# Reading a minibinder's interface with a pyrophosphatase

The starting design is a 91-residue minibinder that rests its third and fourth helices, and the loop between them, against an inorganic pyrophosphatase domain-containing protein from *Lactobacillus helveticus*.

Target sequence: MLEDNVRFWQLLDHLINDSKIVIDRSKGSRHPRFHEIVYPLDYGYLNRTTSSDDEAIDVFIGSNAVKKLTAVIITVDIMKKDSEIKLLLGCSKEEKTALDFCNQTDNMQGILVSRKYK

Starting design: QKPLTRAEMRAELAQVEREVATLPAAIEGYAGGSDEALQEIRENFSEIEFFMYISMGRKPKNFRKELLRFAEEFLRIQRDRAEELRRRLAQ

Predicted starting complex, target first:
């Protein structure tokens, strides 16, 4: 039986609440050089956090009115030689959308972990 | 999964060997500030920049540093692939 780790999610909530969300790519925008790259959700980062290589923790912003943490995507990336956690805020309707965006190449793949609220 | 034929392996090996032969000079040139070397990477190794943008998800803070990092990792992967293909074709 899988146990829910409430404290793990609470610590992520704390990081989010102590940070500012900065949006780098707007939903629907295309990369100027690689037009097939369409950002399906607002995408950015938590200011004043560190994930890997001096980069902040990445976030997707979904369509829910309240931008609560609804899931994470855990990635493994052989080009960067790292594993990262990407946060899904307000994404209860867009989990597959965010995961598909992360899984566009064989060099990086993610798994989705949905949050259970109780 | 369908295995590659020997002809397909030879074709891939030839392409990978051309990449392994030419990419190091472009990496060194771009590290030294050559605009021609940057153009070589962008035109002839465009998958490196594509992988960089997908992997990072955001605009890199230091484009030159990150493109060189991804180019070096791509070169390492291609060297390993060439070695694997040579080994399989030798059997």
């Amino acid at each position: 039986m899988l146990e829910d780790n409430v404290r793990f999610w609470q610590l992520l909530d704390h990081l989010i609440n102590d940070s500012k969300i900065v949006i780098d790519r707007s939903k629907g925008s295309r990369h100027p050089r690689f037009h097939e790259i369409v950002y399906p959700l607002d995408y950015g980062y938590l200011n004043r956090t560190t994930s890997s290589d001096d980069e902040a923790i990445d976030v997707f912003i979904g369509s829910n009115a309240v931008k609560k943490l609804t899931a994470v995507i855990i990635t493994v990336d052989i080009m960067k030689k790292d594993s990262e956690i990407k946060l899904l805020l307000g994404c209860s309707k867009e989990e597959k959308t965010a995961l598909d965006f992360c899984n566009q190449t064989d060099n990086m793949q993610g798994i989705l972990v949905s949050r259970k609220y109780k | 999964q369908k295995p590659l034929t020997r002809a397909e392996m030879r074709a891939e090996l030839a392409q990978v060997e051309r990449e392994v032969a030419t990419l190091p000079a472009a990496i060194e040139g771009y590290a030294g500030g050559s605009d021609e070397a940057l153009q070589e990477i962008r035109e002839n190794f465009s998958e490196i920049e594509f992988f960089m943008y997908i992997s990072m998800g955001r605009k890199p803070k230091n484009f030159r540093k990150e493109l060189l990092r991804f180019a070096e990792e791509f070169l390492r992967i291609q060297r390993d692939r060439a070695e694997e293909l040579r080994r399989r074709l030798a059997q």

Helix 3 lies across target residues F34, I37, M79 and T105. The binder's loop extends R58 toward a cluster of acidic side chains, while helix 4 covers the target's I78 to K81. All structures and shifts in binding described here are computed, not measured.

Each variant is made from the current lead, the best design so far, and compared with it. Changes always refer to binder residues.

## The surface around target D77, M79 and K80

What does F51H do in helix 3? Predicted affinity is much higher. Phenylalanine touches target M79 and T105. Histidine keeps those neighbors, reaches N107 and M108, and hydrogen-bonds to D77 and T105. This partly polar site seems to suit a ring that can also form hydrogen bonds. The variant becomes the current lead.

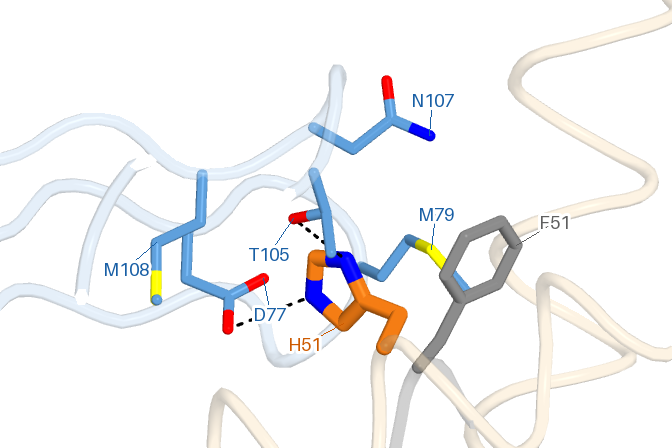
F51H, with the old side chain in gray, the new one in orange, and target D77, M79, T105, N107 and M108 in blue. Throughout, dashed lines are the polar contacts of just the one model drawn; only those that persist from model to model count as bonds in the text.

How does R69L + F70I fare in helix 4? The calculation strongly disfavors it. Leucine gives up arginine's salt bridge to target D53 and its hydrogen bond to the K80 backbone, while isoleucine stays against target M79 and K80. Lost polar contacts or the fit of the branched isoleucine could be responsible.

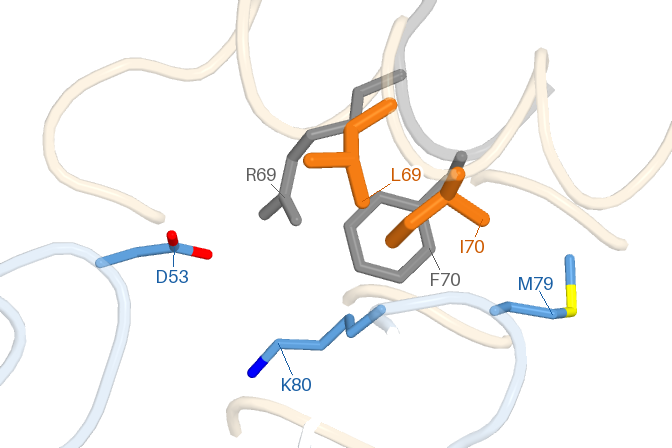
R69L + F70I beside target D53, M79 and K80.

What about M56N, in the binder's loop? This variant is expected to be a weaker binder. Methionine only grazes target E55, D58 and K80, whereas asparagine hydrogen-bonds to K80. The contacts do not explain the decline.

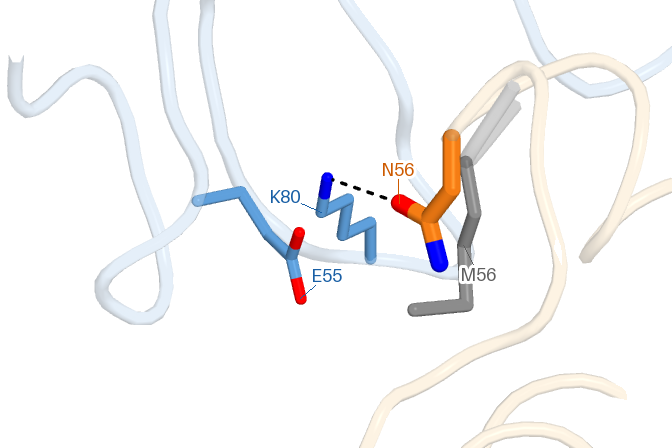
M56N near target E55 and K80.

Where does H51V + M56Q land? Its predicted affinity is far lower. Valine touches target M79, T105 and N107 but cannot make histidine's hydrogen bonds, and glutamine only brushes target K80. Losing those bonds is a plausible cause, though the loop change may contribute.

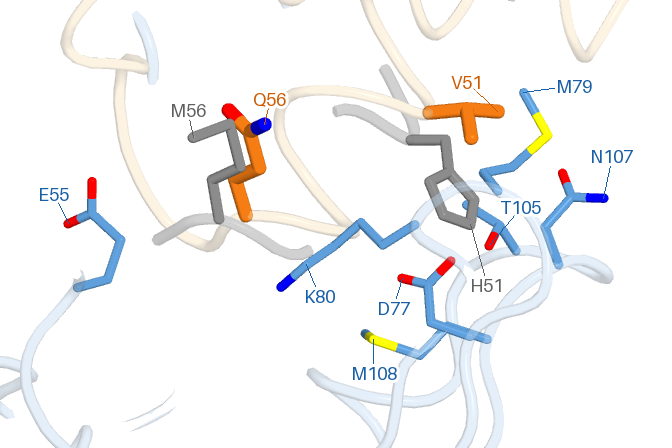
H51V + M56Q among target E55, D77, M79, K80 and T105.

Can another polar side chain serve, as in H51N? By the model, the variant is less likely to bind. Asparagine hydrogen-bonds to target N107 instead of D77 and T105, and no longer reaches M108. Polarity alone appears insufficient, and histidine's size and geometry probably matter too.

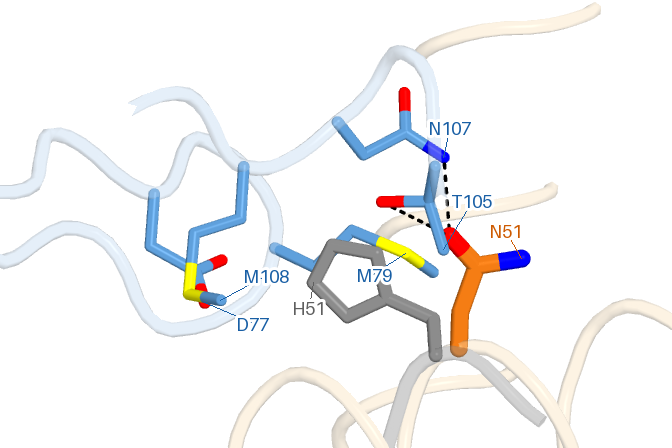
H51N with target D77, M79, T105, N107 and M108.

What happens with S55W, at the end of helix 3? The change is computed to be highly unfavorable. Serine's hydrogen bond to target D77 gives way to contacts with F101, C102 and M108 and a backbone hydrogen bond with Y43. Binder H51 and I54 both lose packing against target T105, suggesting that the bulky ring displaces its neighbors.

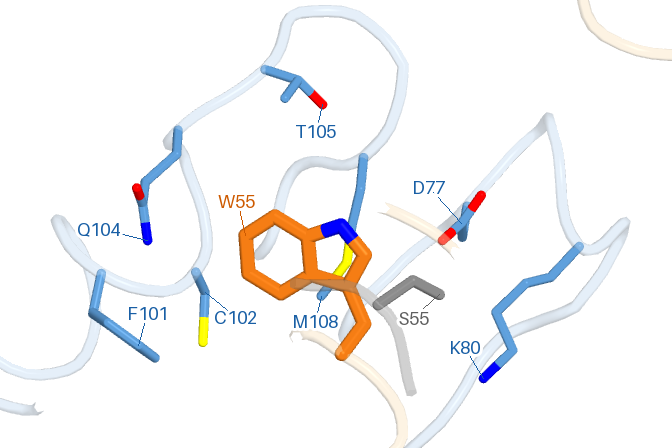
S55W amid target D77, F101, C102, T105 and M108.

How does helix 4 respond to F70Q? Predicted affinity is about the same, so the current lead stays. Glutamine lies against target M79 and K80 just as phenylalanine does, which suggests that this contact does not need an aromatic ring.

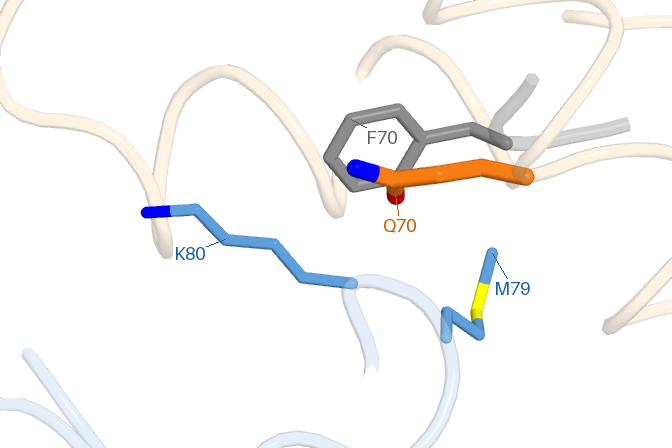
F70Q next to target M79 and K80.

## The binder's connecting loop

What comes of adding a side chain with G57Y? The calculation disfavors it. Glycine hardly meets the target, while tyrosine contacts its D24, R25 and Y45. However, binder H51 loses packing against target D77 and T105. Making room for the ring may shift the binder, or the loop may depend on glycine's backbone freedom.

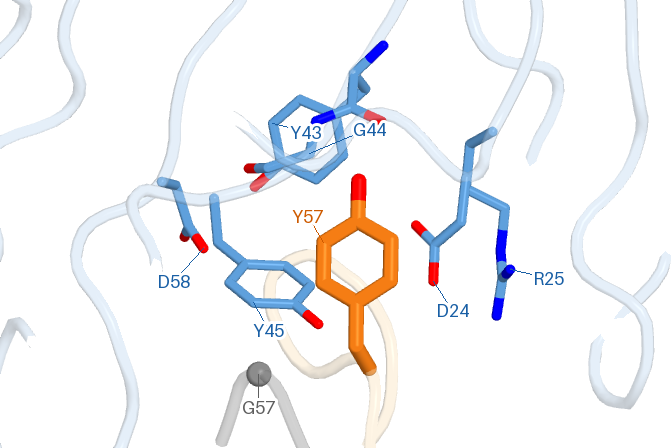
G57Y near target D24, R25 and Y45, with the old binder overlaid on the new pose.

Does the positive charge of M56R make a difference? The variant is about as likely to bind, by the model, and is not kept. Unlike the loosely placed methionine, arginine forms a salt bridge with target E55, but it also approaches the positive K80. Attraction and repulsion may cancel.

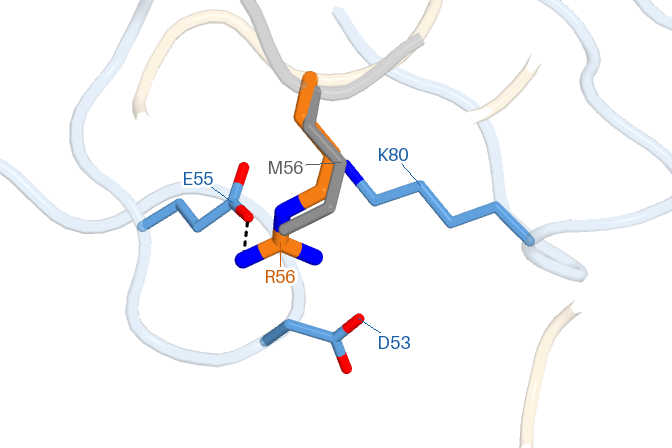
M56R with target D53, E55 and K80.

## Along the helices and between them

What is the effect of E73N in helix 4? Predicted affinity is higher, and this becomes the current lead, with F51H retained. Asparagine keeps glutamate's contacts with target M79 and K81 and adds a hydrogen bond to the M79 backbone. Its amide can donate a hydrogen bond where a carboxylate cannot, which may explain the gain.

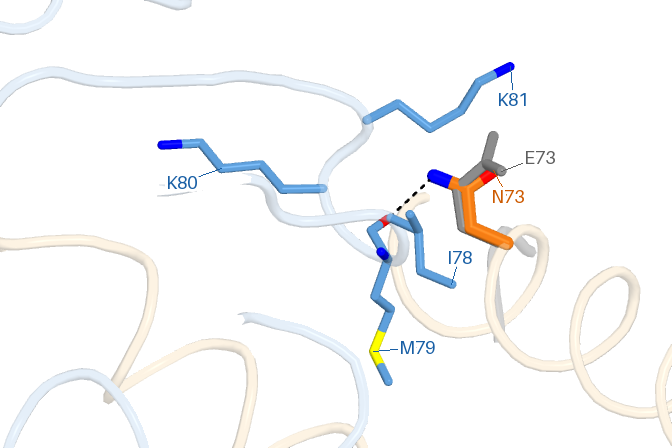
E73N alongside target I78, M79, K80 and K81.

How does helix 3 take E49H + I54Y? A much weaker binder is expected. Histidine stays against target F34 but loses the salt bridge to R33. Tyrosine trades isoleucine's packing against target I37, F101 and T105 for C102 and M108, and hydrogen-bonds to the F101 and C102 backbone. The lost charge pair, the larger ring or both could be the cost.

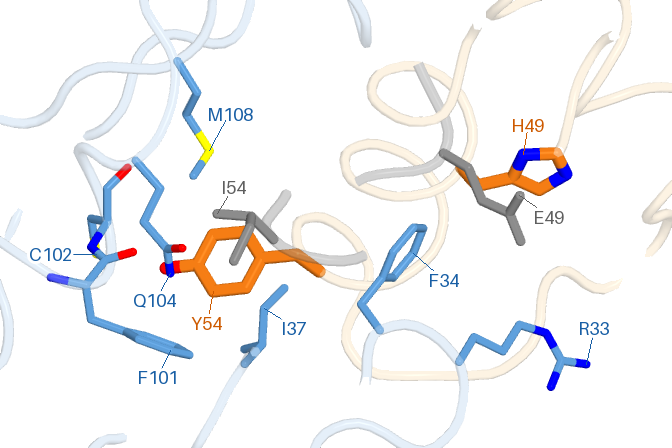
E49H + I54Y with target R33, F34, I37, F101, C102 and M108.

And I27V + I54L? The calculation has no real preference, and neither change is carried forward. Position 27, in helix 1, makes no lasting target contact with either side chain. Leucine keeps target I37 and F101 and exchanges T105 for Q104, so a similarly sized aliphatic group seems acceptable.

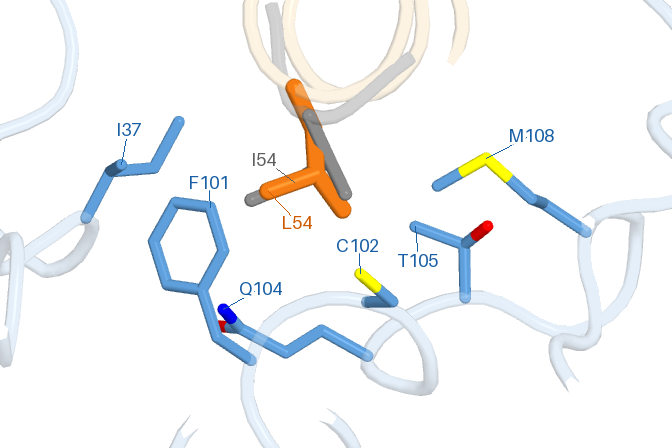
I54L facing target I37, F101, Q104 and T105.

What follows from R69Q in helix 4? Predicted affinity is essentially unchanged, and the lead keeps arginine. Glutamine loses both the salt bridge to target D53 and the hydrogen bond to the K80 backbone, so these appear dispensable here. That casts suspicion on isoleucine in R69L + F70I, although neither of those changes is tested alone.

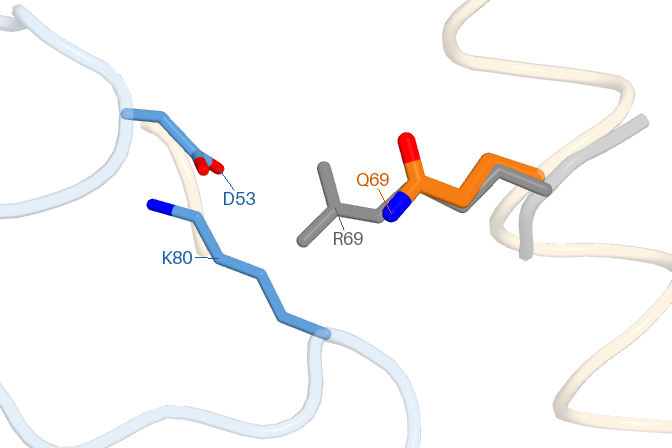
R69Q near target D53 and K80.

What does R58I + F70L do across the loop and helix 4? The pair is computed to be unfavorable. Arginine lies against target D24 and Y45, forms salt bridges with E55 and D58, and hydrogen-bonds to the A56 backbone, whereas isoleucine merely skims D24. Leucine preserves the contacts with target M79 and K80. Removing a positive charge from an acidic patch is the likelier cause, but it is not isolated.

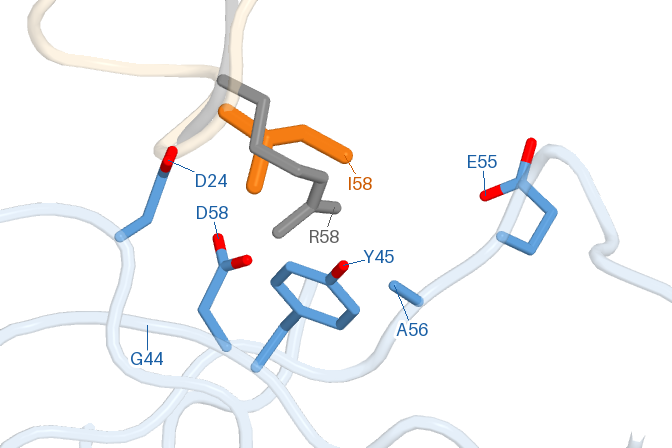
R58I among target D24, Y45, E55, A56 and D58.

## The target loop around F34

How does Y53V + K59P turn out? The calculation favors it, and both changes join the current lead. In helix 3, valine keeps tyrosine's contacts with target H31 and F34 and meets I37 in place of R33. Loop position 59 has no consistent target contact before or after. Valine may fit the hydrophobic patch better, or proline may stiffen the loop, but their effects cannot be separated.

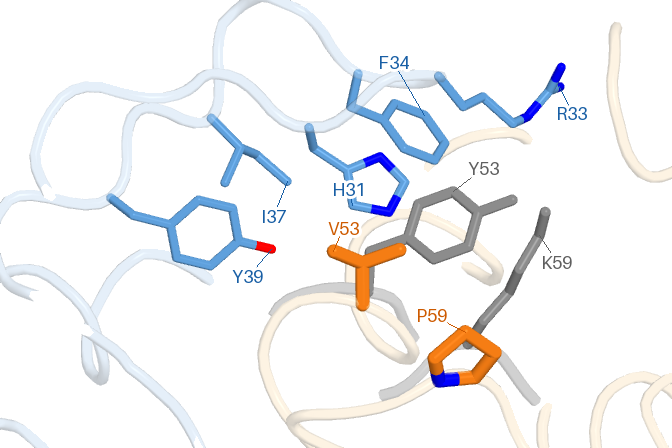
Y53V + K59P with target H31, R33, F34, I37 and Y39.

What if helix 3 carries F50K? The variant is expected to bind about equally well, so phenylalanine stays. Lysine still touches target F34, E36 and I37, losing T105 but gaining a salt bridge to E36. Its long carbon chain and charged tip may together make up for the ring.

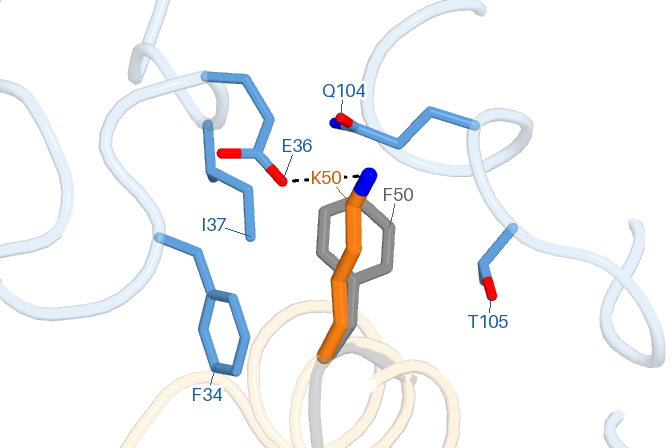
F50K beside target F34, E36, I37 and T105.

## The whole interface

The best design overall carries F51H + Y53V + K59P + E73N. Its predicted affinity is far higher than that of the start, and its interface is modelled with confidence.

Final design: QKPLTRAEMRAELAQVEREVATLPAAIEGYAGGSDEALQEIRENFSEIEFHMVISMGRPPKNFRKELLRFAENFLRIQRDRAEELRRRLAQ

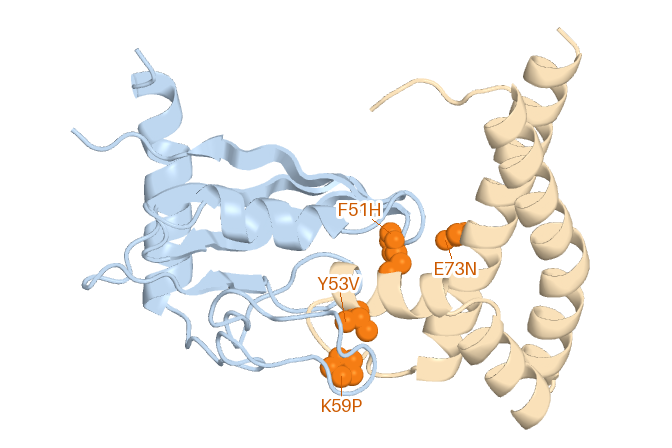
The final complex, with the target in pale blue, the binder in pale orange and the side chains that differ from the start as orange spheres.

The predictions most clearly favor histidine at binder position 51, hydrogen-bonded to target D77 and T105. Around it they favor a small polar serine at 55, an aliphatic residue at 54, and asparagine at 73 to meet the target's M79 backbone. Evidence from paired changes also supports arginine at 58 by the acidic patch, glutamate at 49 near target R33, and valine at 53 together with proline at 59.

Binder positions 50, 69 and 70 have some latitude, accepting lysine, glutamine and glutamine respectively. The calculation argues against large rings at 55 or 57, asparagine at 56, and the pairs R69L + F70I and E49H + I54Y. On this target, extra contacts tend not to raise predicted affinity when they loosen the fit around binder H51.